# Mutations in a minibinder against STS14

A tryptophan on a β-strand of the rosid protein STS14 offers its broad indole ring to a 74-residue minibinder. The binder lays a strand alongside it and rests a helix against a neighboring target helix. Structures and outcomes here are all computed, so each verdict on binding is a prediction from a modeled interface, not a measurement.

Target sequence: MASAFLVLIALAISHGSAQGAAPSTSPNTSAGTPEPVPLPKAAEEFLQGHNQARAAVGVGPLSWSSQLANATSLLVRYQRNNMGCKFANLSSSKYGGNQLWAGGQIVTPSMAVDVWVKEKEYYNHTDNSCLPDHRCGVYTQVVWRKSLQLGCAQATCVKEDASLTICFYDPPGNVVGESPY

Starting binder: MSEKDKRGTFYVLVSEEQRGIPEKEFEDLANVLKEKIMEQNGLEELKIKVIPSENFKEALKKETDGKFFAIYVN

Each mutant carries one change to the template, the best binder so far, and is compared with it.

## Tyrosine in place of Ala70

Ala70, on the binder's third strand, touches target Trp101 and shares a backbone hydrogen bond with Gly103. Tyrosine is predicted to be strongly deleterious. The mutant has no reliable placement, probably because the ring cannot fit where the backbones meet.

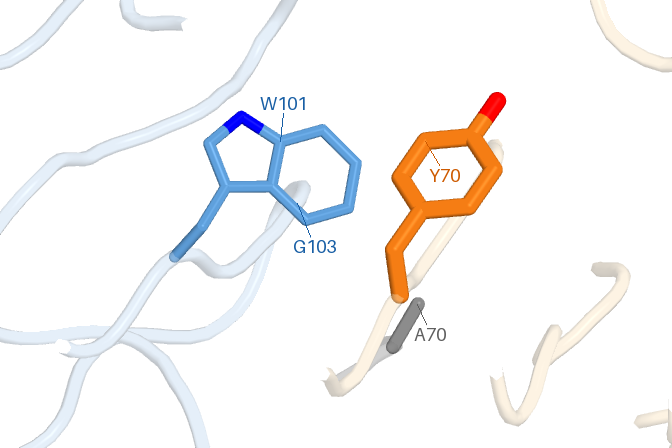
Tyrosine (orange) in place of Ala70 (gray), with target Trp101 and Gly103 in blue. Throughout, dashed lines are the polar contacts of just the one model drawn; the description keeps to bonds found in a majority of the models.

## Asparagine in place of Ala70

Asparagine replaces the same methyl group beside target Trp101. This too is predicted to be strongly deleterious, leaving the docking uncertain. Even a modest polar side chain seems too much here.

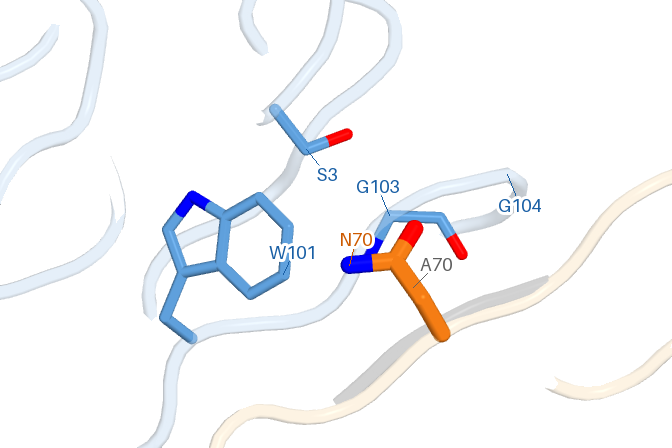
Asparagine in place of Ala70, overlaid on the template's pose near target Trp101 and Gly103.

## Serine in place of Phe56

Phe56, in the binder's second helix, makes no lasting target contact. Serine is predicted to be neutral and is not kept. The binder shifts, but serine also lacks a steady partner, which may explain the indifference.

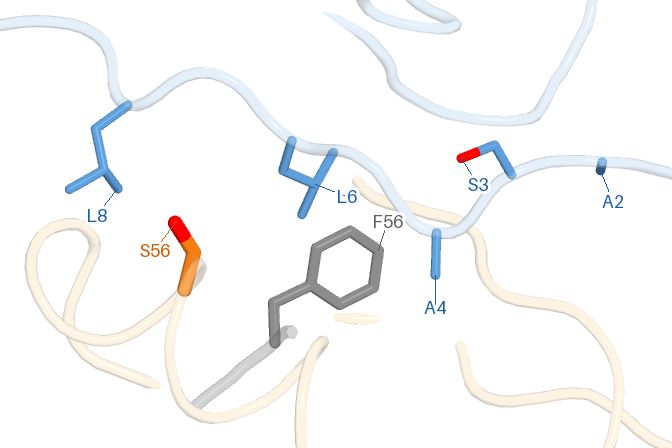
Serine in place of Phe56, with target Ser3, Leu6 and Leu8.

## Tyrosine in place of Leu33

Leu33, in the binder's first helix, nestles against target Met111 and Val115. The mutation is predicted to be highly deleterious. No dependable complex emerges, suggesting that this hydrophobic contact cannot accommodate a long, rigid phenol.

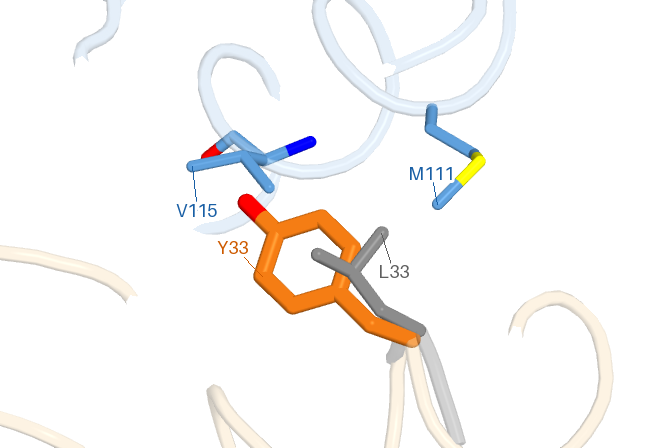
Tyrosine in place of Leu33, overlaid on the template's pose beside target Met111 and Val115.

## Lysine in place of Leu33

Lysine takes over leucine's seat against target Met111 and Val115, and is predicted to be highly deleterious as well. The placement is again unresolved, plausibly because burying a charge among nonpolar groups is costly.

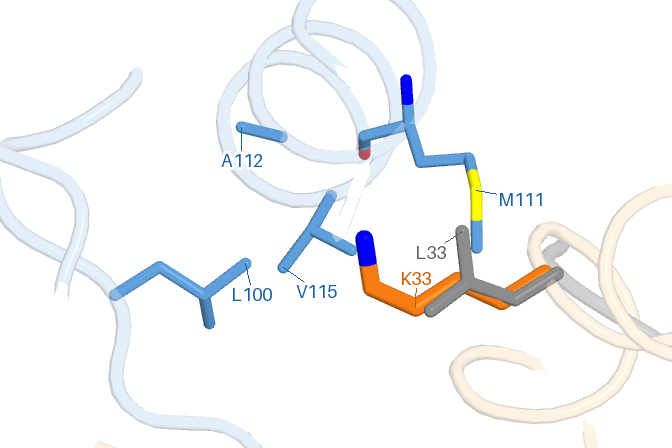
Lysine in place of Leu33, overlaid on the template's pose near target Leu100, Met111 and Val115.

## Tryptophan in place of Val32

The adjacent binder residue, Val32, leans on Asp114 and Lys118 of the target helix. Tryptophan is predicted to be severely deleterious, with no convincing docked arrangement. Its bulk probably holds the helices apart.

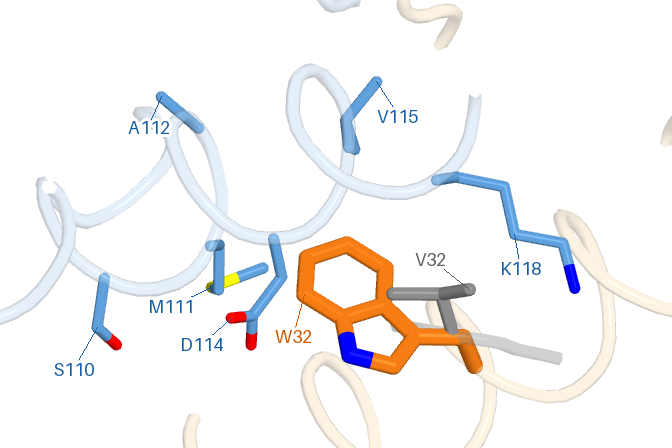
Tryptophan in place of Val32, overlaid on the template's pose near target Asp114, Val115 and Lys118.

## Tyrosine in place of Ile71

Back on the binder's third strand, Ile71 contacts target Ala102. Tyrosine here is predicted to be deleterious. The binder's position becomes uncertain, perhaps because the ring fits less well than a compact, branched side chain.

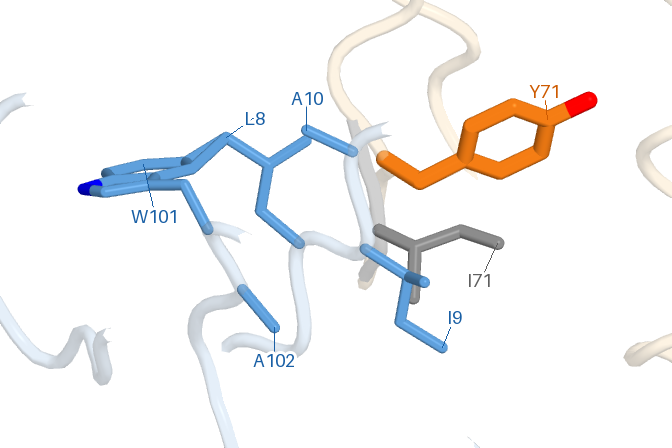
Tyrosine in place of Ile71, with target Trp101 and Ala102.

## Lysine in place of Tyr72

The binder's Tyr72 lies against two target aromatics, Phe87 and Trp101. Lysine is predicted to be strongly beneficial, and this mutant becomes the template. Lys72 keeps both contacts and adds a backbone-to-backbone hydrogen bond with Trp101. Its flexible methylene chain may cover the rings while letting the strands draw closer.

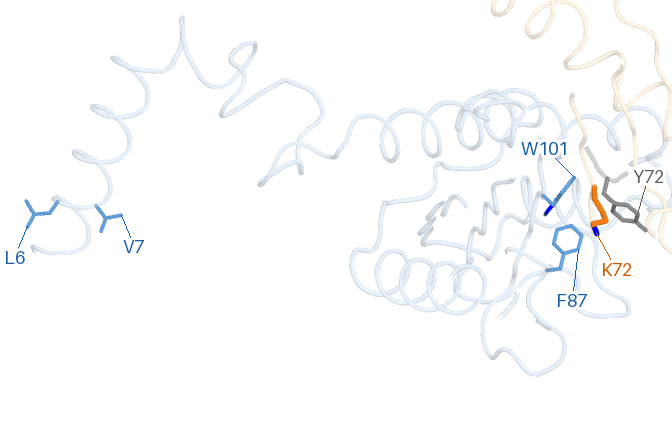
Lysine in place of Tyr72, with target Phe87 and Trp101.

## Methionine in place of Asp28

Asp28, in the binder's first helix, sits near the similarly charged target Glu121. Methionine is predicted to be strongly deleterious. It touches target Lys118, but the binder's preceding loop loses contacts: Ile21 with target Arg135, and Pro22 with target Asp133 and His134. Those losses may outweigh any relief from repulsion.

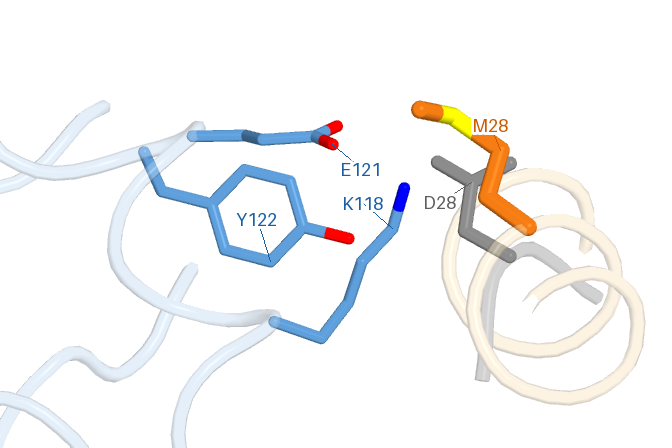
Methionine in place of Asp28, with target Lys118, Glu121 and Tyr122.

## Tyrosine in place of Ile71, alongside Lys72

In the current template, Ile71 reaches target Leu100 as well as Ala102. Against this background, tyrosine is predicted to be severely deleterious. The docking is again unreliable, so the added strand pairing apparently makes no room for a ring.

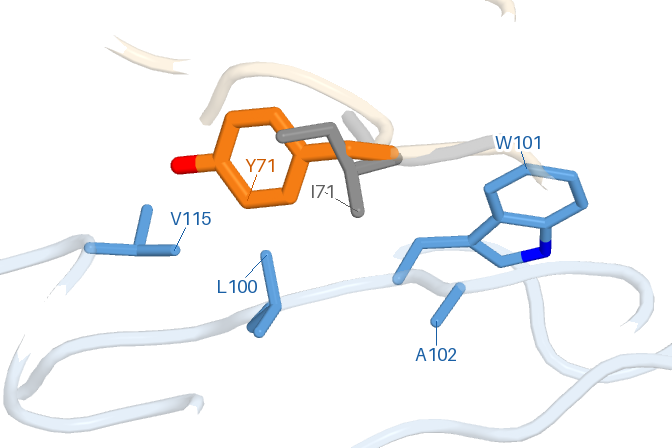
Tyrosine in place of Ile71, overlaid on the template's pose near target Leu100, Ala102 and Val115.

## Valine in place of Phe68

Phe68, earlier in the binder's third strand, only grazes target Gly103, Gly104 and Asp161. Valine is predicted to be beneficial and joins Lys72 in the template. It brushes just the glycines, so the contacts do not explain the gain. Valine's preference for β-strands may contribute.

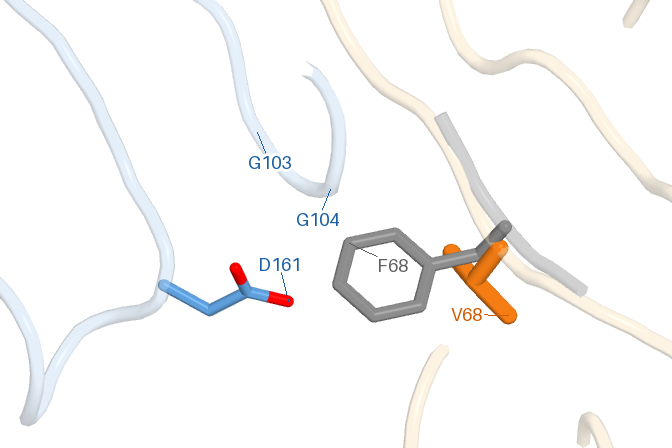
Valine in place of Phe68, with target Gly103, Gly104 and Asp161.

## Glutamate in place of Val73

The binder's Val73 makes glancing contact with target Phe87, Gln99, Leu100, Val115 and Arg135. The mutation is predicted to be highly deleterious. Glu73 touches Arg135 but also approaches target Glu119, a likely source of repulsion. The binder shifts, separating its Ile21, Glu25 and Asp28 from target Arg135, Glu119 and Lys118, respectively.

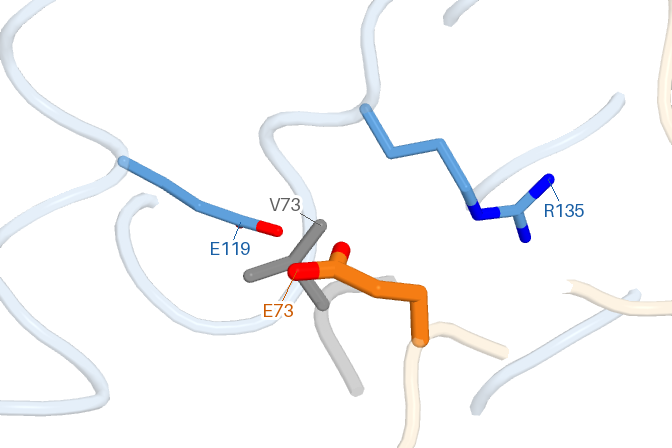
Glutamate in place of Val73, with the template overlaid on the new pose near target Glu119 and Arg135.

## Tryptophan in place of Ile71

The template's Ile71 still rests against target Ala102. Tryptophan is predicted to be strongly deleterious and yields no trustworthy complex. As with tyrosine, the simplest reading is lack of space.

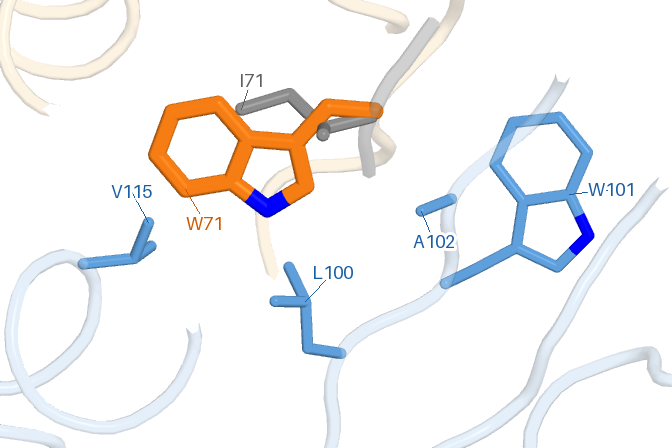
Tryptophan in place of Ile71, overlaid on the template's pose near target Leu100, Ala102 and Val115.

## Proline in place of Ala70

The binder's Ala70 retains its contact with target Trp101 and its backbone bond to Gly103. Proline is predicted to be severely deleterious, with no well-defined placement. It lacks an amide hydrogen and constrains the backbone, so it probably disrupts strand pairing.

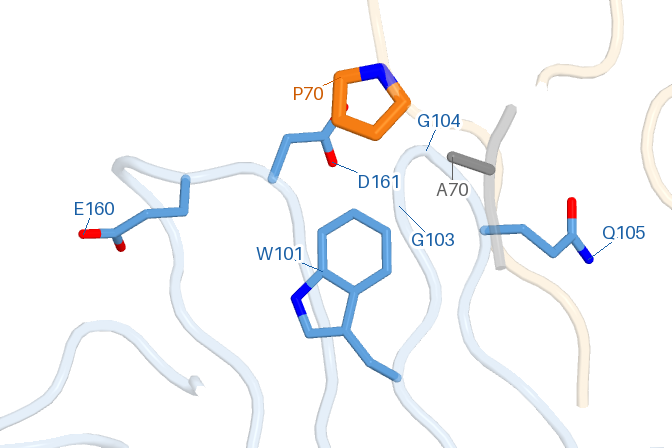
Proline in place of Ala70, overlaid on the template's pose near target Trp101 and Gly103.

## Glutamine in place of Glu25

Glu25, in the binder's first helix, touches target Tyr122 and His134, with its charge close to that of Glu119. Glutamine is predicted to be beneficial and is carried forward. It preserves both ring contacts and hydrogen-bonds to the backbone of target Arg135. The amide likely helps by removing repulsion and supplying a donor in nearly the same shape.

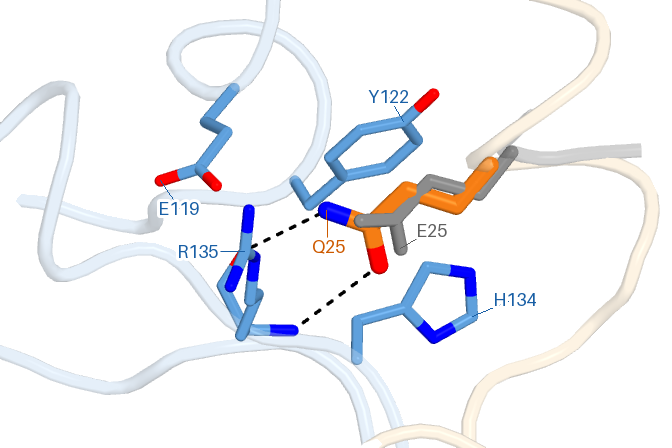
Glutamine in place of Glu25, with target Glu119, Tyr122, His134 and Arg135.

## Gln25, Val68 and Lys72 together

The best design combines these three mutations and is predicted to bind far better than the starting binder, with a confidently modeled interface.

Final binder: MSEKDKRGTFYVLVSEEQRGIPEKQFEDLANVLKEKIMEQNGLEELKIKVIPSENFKEALKKETDGKVFAIKVN

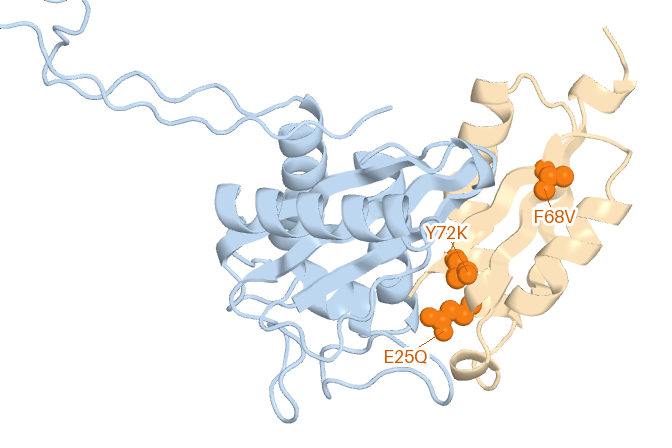
The final complex, with the target pale blue, the binder pale orange, and binder Gln25, Val68 and Lys72 as orange spheres.

## What STS14 wants from a binder

The predictions favor a binder strand that pairs with the target backbone at Trp101 and Gly103. Along that strand, they prefer a small alanine at 70, a branched isoleucine at 71 against target Leu100 and Ala102, and lysine over tyrosine at 72 against target Phe87 and Trp101. Valine suits the lightly contacting positions 68 and 73.

On the binder's first helix, they favor modest aliphatic side chains, Val32 and Leu33, facing the target helix around Met111 and Val115. A neutral amide suits position 25, while Asp28, which hydrogen-bonds to target Tyr122 in the final model, is preferred to methionine. Binder Gln40 and Asn41 also hydrogen-bond to target Gln105, though no mutant tests them.

The predictions argue against large aromatics at binder positions 32, 33, 70 and 71, asparagine or proline at 70, lysine at 33, and glutamate at 25 or 73, where it approaches the target's Glu119.